A tryptophan in a helix, with a methionine close by, is the most distinctive feature of this site: a broad greasy patch ringed by charged and polar side chains. It belongs to a winged helix-turn-helix domain-containing protein from the Bacillus cereus group, a fold best known for binding DNA. The binder is a nanobody. Every structure and every outcome below is computed by a model; nothing is measured at the bench, so whether any of these designs binds is unknown.

Target sequence: RELHVDSDAYKVYVNKVEVPLTTKEFEILQLLLQNEKKVLTRENILEKIWGYEYAGDTRMIDTHMKNIRKKLDIPYIKTVKGIGYKIDE

Starting nanobody: QVQLVESGGGLVQAGGSLRLSCAASGSDDVVDEMGWYRQAPGKQRELVAAIDDARYSVYADSVKGRFTLSRDNAKNTVYLQMNSLKPEDTAVYYCNVEDYGDYWGQGTQVTVSS

Computed backbone of the complex, before any changes:
Amino acid sequence: RELHVDSDAYKVYVNKVEVPLTTKEFEILQLLLQNEKKVLTRENILEKIWGYEYAGDTRMIDTHMKNIRKKLDIPYIKTVKGIGYKIDE
Amino acid sequence: QVQLVESGGGLVQAGGSLRLSCAASGSDDVVDEMGWYRQAPGKQRELVAAIDDARYSVYADSVKGRFTLSRDNAKNTVYLQMNSLKPEDTAVYYCNVEDYGDYWGQGTQVTVSS
């Protein structure tokens, strides 16, 4: 598996090359990995990453996922149309 | 490297307005996310508002309806219009830019007197 996550260092590697992510991108990736094969809704992700005290457009999750996919270029992150995202090999 | 130039802080009476701006330089492309955090004395730094490159935004509930975040993607510049200011808005406000990492401004003091 080409993806390696160092949670203590907040670092991600693809094929042993570090890929710099923002803190939010790392936290979203980690959330998906901790819930592998489960679909997380955009609302779930927003709430978990930004918290209950924040009101936002859930479409912001789509922008973050686009940027994560662009940076990692891996096939594991799946869009479940109309619902959200999951990691599934 | 991304470099940030912040402006617009200061002292204002309650009910007043301020406009903060932050220009990001050193990137040829539109940066992924821009926003503002704040830290009051004795408190943790908290997100105030953030806006992505597609102009979708998130606000803290405590500022929604009073603060408006906007960005100019051509200039990689973010603006925070702060209306109906309250003493609890007093804090150091930090510009934040997210791209291939997190970048922070040096902070600008906003003081709201009663």

Numbering runs straight along each chain and does not follow an antibody scheme. The tryptophan is the target's W50, and the methionine is its M60. In the starting model, binder V58 in CDR2 packs against both. Around it, binder Y56 lies over the target's D57, R59 and M60, and binder D52 reaches M60 and T63. CDR1 supplies E33, beside the target's M60 and H64. CDR3 covers the target's P20 to T23 loop edge with Y100, E98 and D102. This design is the first template.

Step 1 is Y56R/Y59K, both in CDR2. Y56 packs on the target's D57, R59 and M60; Y59 holds A55 through a backbone-to-backbone hydrogen bond. Once the swaps are made, the binder is predicted to grip the target more tightly than the template does. R56 keeps D57 and R59, leaves M60 and gains a hydrogen bond to T63, while K59 keeps the backbone bond. A positive charge beside D57 probably helps, despite R59 nearby, though the pair cannot be separated. Both swaps enter the template.

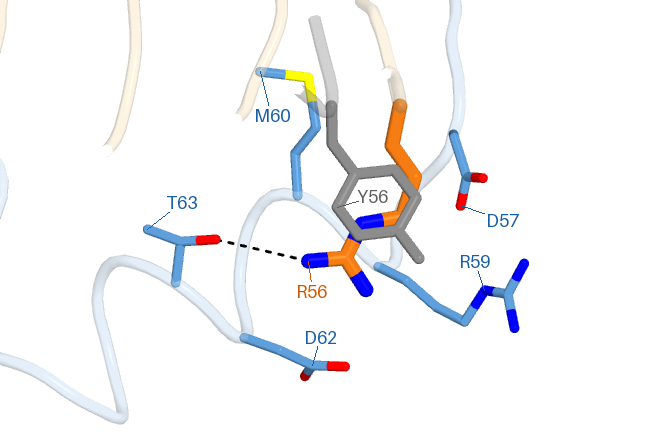
Y56R in close-up, with the old side chain gray, the new one orange and the target's D57, R59, M60, D62 and T63 blue. Dashes in these pictures mark polar contacts in a single prediction; the text follows the consensus of the predictions, so the two can differ.

Step 2 is G101T in CDR3. G101 has no side chain to offer and only grazes the target's T22. Entry — G101T, binder against the target: a predicted improvement on the template. T101 makes light contact with P20 and T22, and neighboring E98 loses its packing on K24. The contacts explain little; threonine is less flexible than glycine, which may steady the loop. T101 is carried forward.

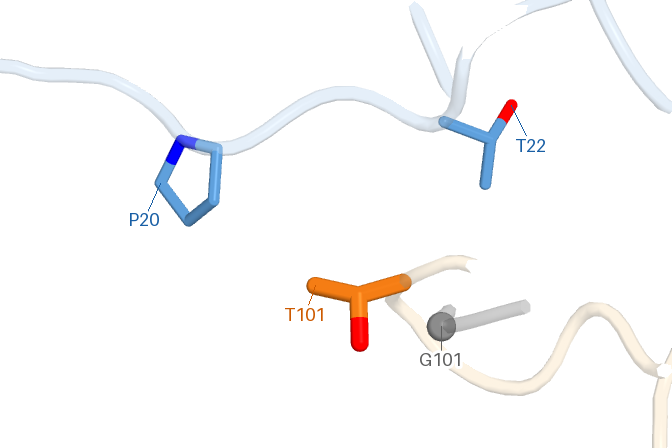
G101T beside the target's P20 and T22.

Step 3 is E33S/K59F. In the template, E33 forms a salt bridge with the target's K24, packs on M60 and hydrogen-bonds to H64; K59 keeps its backbone bond to A55. Model output for E33S/K59F: strongly impaired predicted binding to the target. The modelled placement is too uncertain to read new contacts from. Serine is small and uncharged, so it probably cannot replace what E33 does, but K59F may share the blame. The template stays as it was.

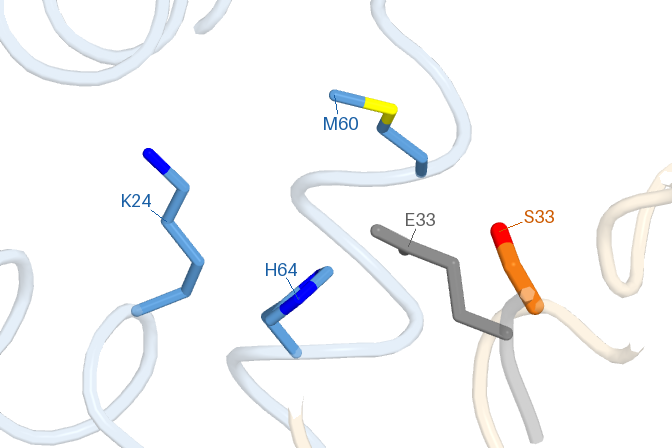
E33S at the CDR1 contact with the target's K24, M60 and H64.

Step 4 is E33I/Y100V. E33 has the contacts just described, and Y100 packs on the target's P20 and K71, with its backbone also bonded to K71. Once the swaps are made, the binder is expected to grip the target more tightly than the template does. I33 packs on M60, T63 and H64; V100 keeps only the backbone bond. The K24 salt bridge is gone, yet a greasy side chain next to M60 plausibly repays it. Which swap matters more is unresolved. Both join the template.

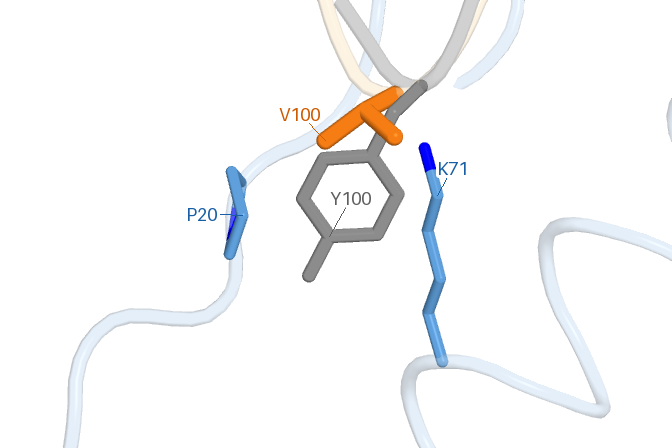
Y100V near the target's P20 and K71.

Step 5 is S57R/V58T. S57 shares a backbone-to-backbone bond with the target's D57, and V58 packs on W50, Y54 and M60. Entry — S57R/V58T, binder against the target: a large predicted regression from the template. R57 keeps the backbone bond. T58 stays on M60 and bonds to the backbone of A55, but leaves W50 and Y54. A more polar side chain probably suits that greasy patch less well, though S57R is not cleared. Neither swap is kept.

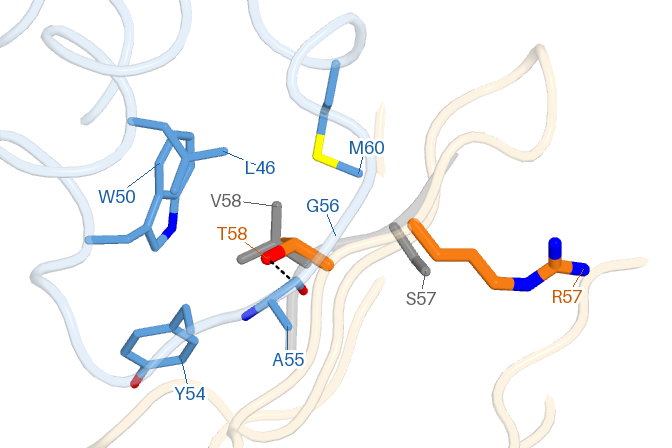
V58T and S57R around the target's L46, W50, Y54, A55, G56 and M60.

Step 6 is I33F/R56I. I33 packs on the target's M60, T63 and H64; R56 packs on D57 and R59 and hydrogen-bonds to T63. Model output for I33F/R56I: strongly impaired predicted binding to the target. F33 holds the same three residues. I56 packs on D57, R59 and M60 but loses the T63 bond. Removing the positive charge beside D57 is a likely cost, with the effect of the larger F33 still open. The template is unchanged.

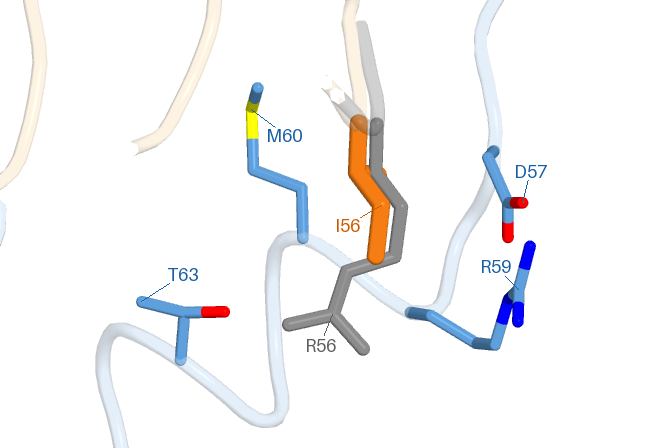
R56I beside the target's D57, R59, M60 and T63.

Step 7 is I51V/R56S/V58Y. I51 only brushes the target's M60, R56 has the contacts given above, and V58 packs on W50, Y54 and M60. Once the swaps are made, the binder is predicted to grip the target far more loosely than the template does. No trustworthy placement emerges, so the new contacts stay unknown. Serine removes the charge at 56 and tyrosine brings bulk and a polar group to 58; either could hurt. All three swaps are dropped.

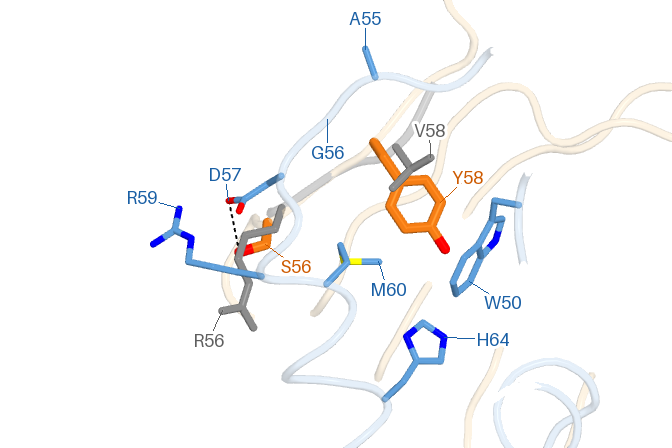
V58Y and R56S near the target's W50, A55, G56, D57, R59, M60 and H64.

Step 8 is I51L/R56E. I51 again has only slight contact with M60, while R56 sits over the target's D57 and R59 and bonds to T63. Entry — I51L/R56E, binder against the target: a large predicted regression from the template. E56 keeps all of those contacts and even gains a salt bridge with R59, and L51 touches M60 as lightly as before. The contacts therefore do not account for the loss; a negative charge beside D57 may contribute. The template stands.

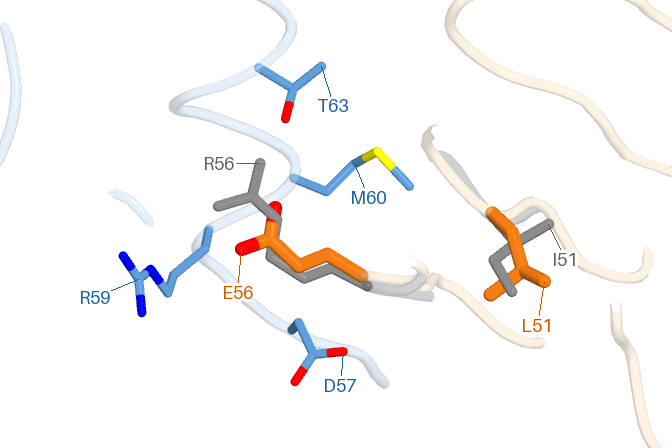
R56E and I51L with the target's D57, R59, M60 and T63.

Step 9 is A50F/K59L/E98N. Binder A50 lies at the edge of the target's M60, K59 holds A55 by backbone, and E98 hydrogen-bonds to T22 and H64 while packing on T22 and K24. Model output for A50F/K59L/E98N: strongly impaired predicted binding to the target. The model does not settle on a placement. Losing the negative charge of E98 near K24 is one possible cost, but three swaps together leave the cause open. None is carried forward.

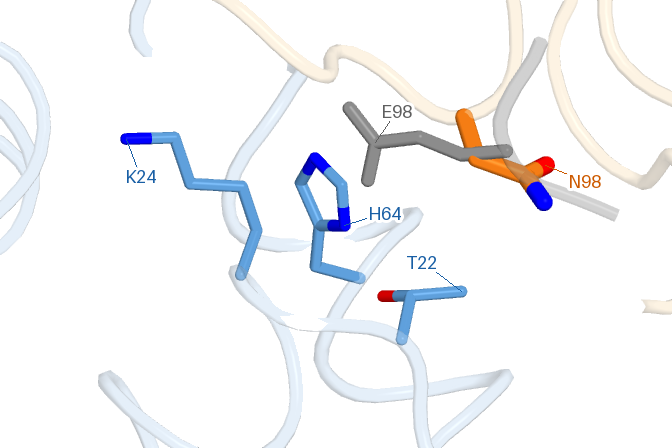
E98N at the target's T22, K24 and H64.

Step 10 is T101Q/D102T in CDR3. T101 lightly meets the target's P20 and T22; D102 packs on T22 and hydrogen-bonds to both the backbone and side chain of T23. Once the swaps are made, the binder is expected to grip the target far more loosely than the template does. T102 keeps only the bond to the T23 backbone, and Q101 only grazes T22. Farther off, V58 loses W50 and Y54. The weaker hold on T23 is a plausible reason. The template keeps T101 and D102.

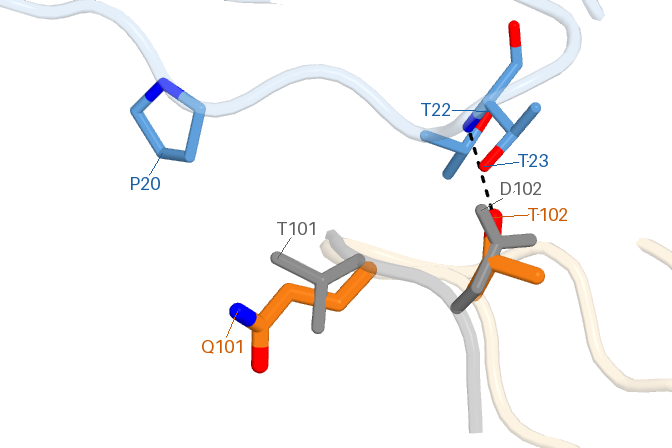
D102T and T101Q beside the target's P20, T22 and T23.

Step 11 is I51L/D52S/R56Y. I51 has marginal contact with M60, D52 hydrogen-bonds to the target's T63, and R56 bonds there too while covering D57 and R59. Entry — I51L/D52S/R56Y, binder against the target: a large predicted regression from the template. S52 packs on M60, and Y56 on D57, R59 and M60, but both bonds to T63 vanish. That lost polar hold may be part of the reason. No swap is adopted.

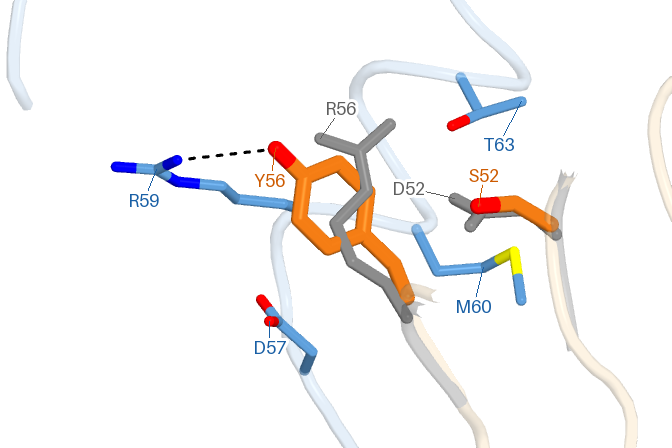
R56Y and D52S around the target's D57, R59, M60 and T63.

Step 12 is D52N alone, at the residue that hydrogen-bonds to the target's T63. Model output for D52N: strongly impaired predicted binding to the target. N52 keeps the T63 bond and also packs on M60. Nearby, R56 trades its own T63 bond for a salt bridge with D57, and V58 leaves W50. Since asparagine is close in size to aspartate, the missing negative charge is the likely root, though the contacts do not show how. D52 remains.

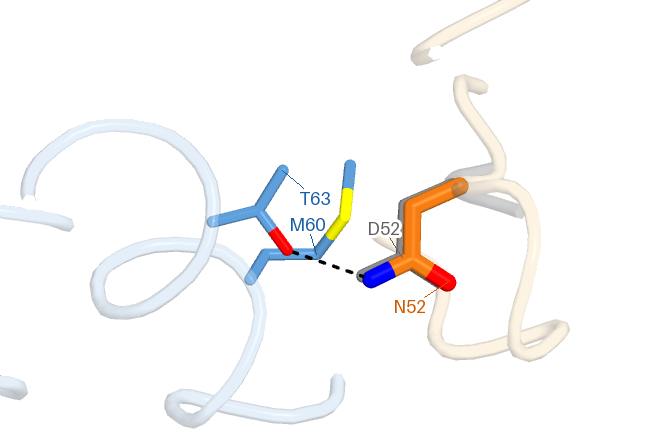
D52N next to the target's M60 and T63.

Step 13 is A50L alone; binder A50 is small and just reaches the target's M60. Once the swap is made, the binder is predicted to grip the target more loosely than the template does. L50 packs on W50, while V58 loses its packing on W50 and Y54. The larger side chain probably displaces V58 from the patch they now share. A50 is retained.

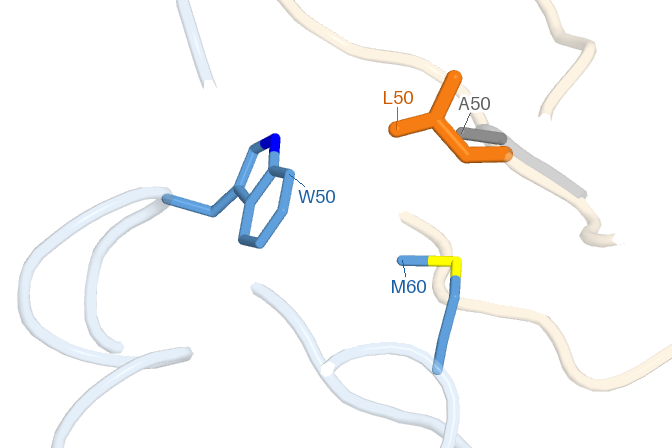
A50L facing the target's W50 and M60.

Step 14 is R56W alone, replacing the arginine that packs on the target's D57 and R59 and bonds to T63. Entry — R56W, binder against the target: a large predicted regression from the template. W56 still packs on D57 and R59 but loses T63, even as several contacts appear elsewhere. A large aromatic ring does not bring the positive charge that probably suits D57. R56 stays.

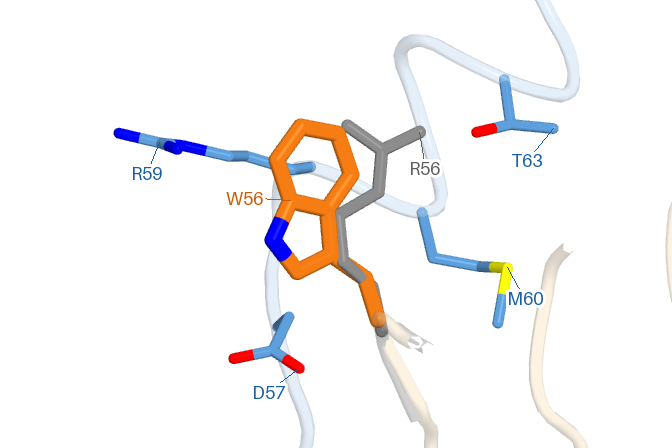
R56W over the target's D57, R59, M60 and T63.

Step 15 is D53S/S57T/V58L. D53 has no lasting contact with the target, S57 pairs with D57 by backbone, and V58 packs on W50, Y54 and M60. Model output for D53S/S57T/V58L: improved predicted binding to the target. S53 remains without a lasting contact and T57 keeps the backbone pair. L58 packs on L46, W50, G56 and M60, and D32 gains a salt bridge with K66. The longer greasy side chain probably fills the patch better, but the three swaps are not separated. All enter the template.

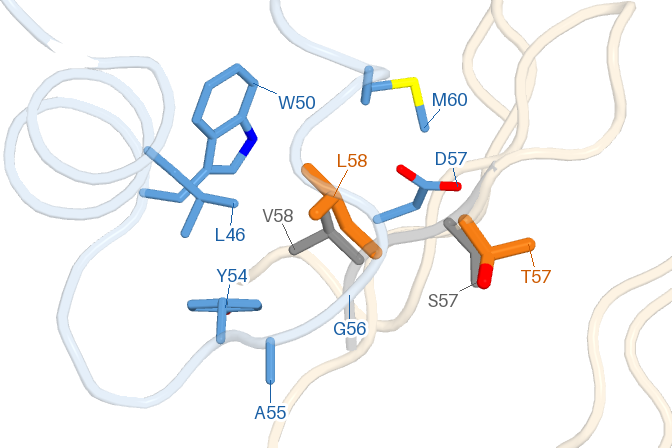
V58L and S57T among the target's L46, W50, Y54, A55, G56, D57 and M60.

Step 16 is L58F/K59R. L58 packs on the target's L46, W50, G56 and M60, and K59 keeps its backbone pair with A55. Once the swaps are made, the binder is expected to grip the target far more loosely than the template does. The new placement is unreliable, so no contacts can be read. A rigid aromatic ring may fit the patch poorly, but K59R could also contribute. The template is kept.

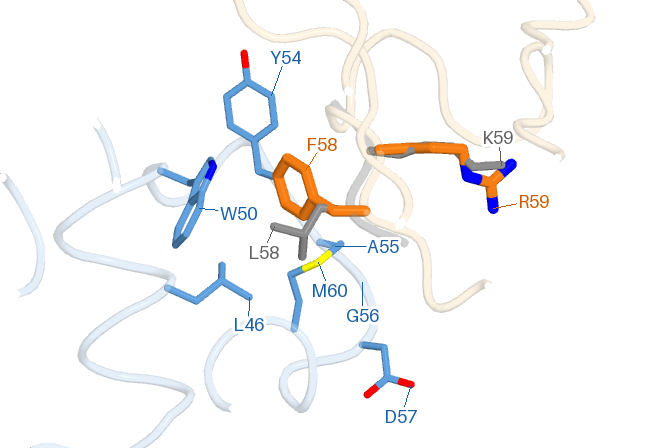
L58F and K59R laid onto the earlier design's pose, with the target's L46, W50, Y54, A55, G56, D57 and M60.

The best design overall is therefore the template set at step 15, predicted to bind far better than the starting nanobody.

Best design: QVQLVESGGGLVQAGGSLRLSCAASGSDDVVDIMGWYRQAPGKQRELVAAIDSARRTLKADSVKGRFTLSRDNAKNTVYLQMNSLKPEDTAVYYCNVEDVTDYWGQGTQVTVSS

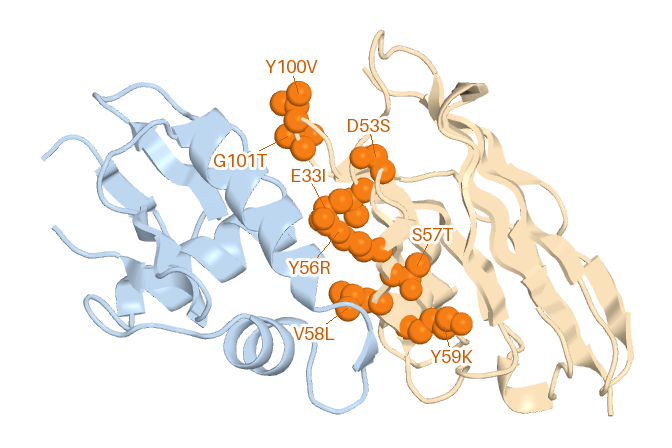
The whole complex, target pale blue and binder pale orange, with side chains that differ from the start shown as orange spheres.

What this target wants, as far as the predictions favor anything, is a greasy center with charges placed around it. Position 58 carries that center: leucine is favored against L46, W50, G56 and M60, while threonine, tyrosine and phenylalanine all appear in losing combinations. Position 50 should stay small, since leucine alone is unfavorable there. At 33, isoleucine is favored near M60, T63 and H64; serine and phenylalanine appear only in losing combinations.

At 56, beside the target's D57, arginine is favored. Tryptophan alone fails in the model, and isoleucine, serine, glutamate and tyrosine fail in company, so a positive charge looks worth keeping even with R59 close by. At 52, aspartate is favored, and a hydrogen bond to T63 is not enough to make asparagine a substitute. In CDR3, threonine is favored over glycine at 101. Keeping E98 near T22 and H64, and D102 on T23, is the cautious choice, since their replacements were tried only alongside other swaps. Lysine at 59 is likewise best left alone, although its visible contact is only through the backbone. The main things to avoid are polar or aromatic side chains at 58, extra bulk at 50, and loss of charge at 52 or 56.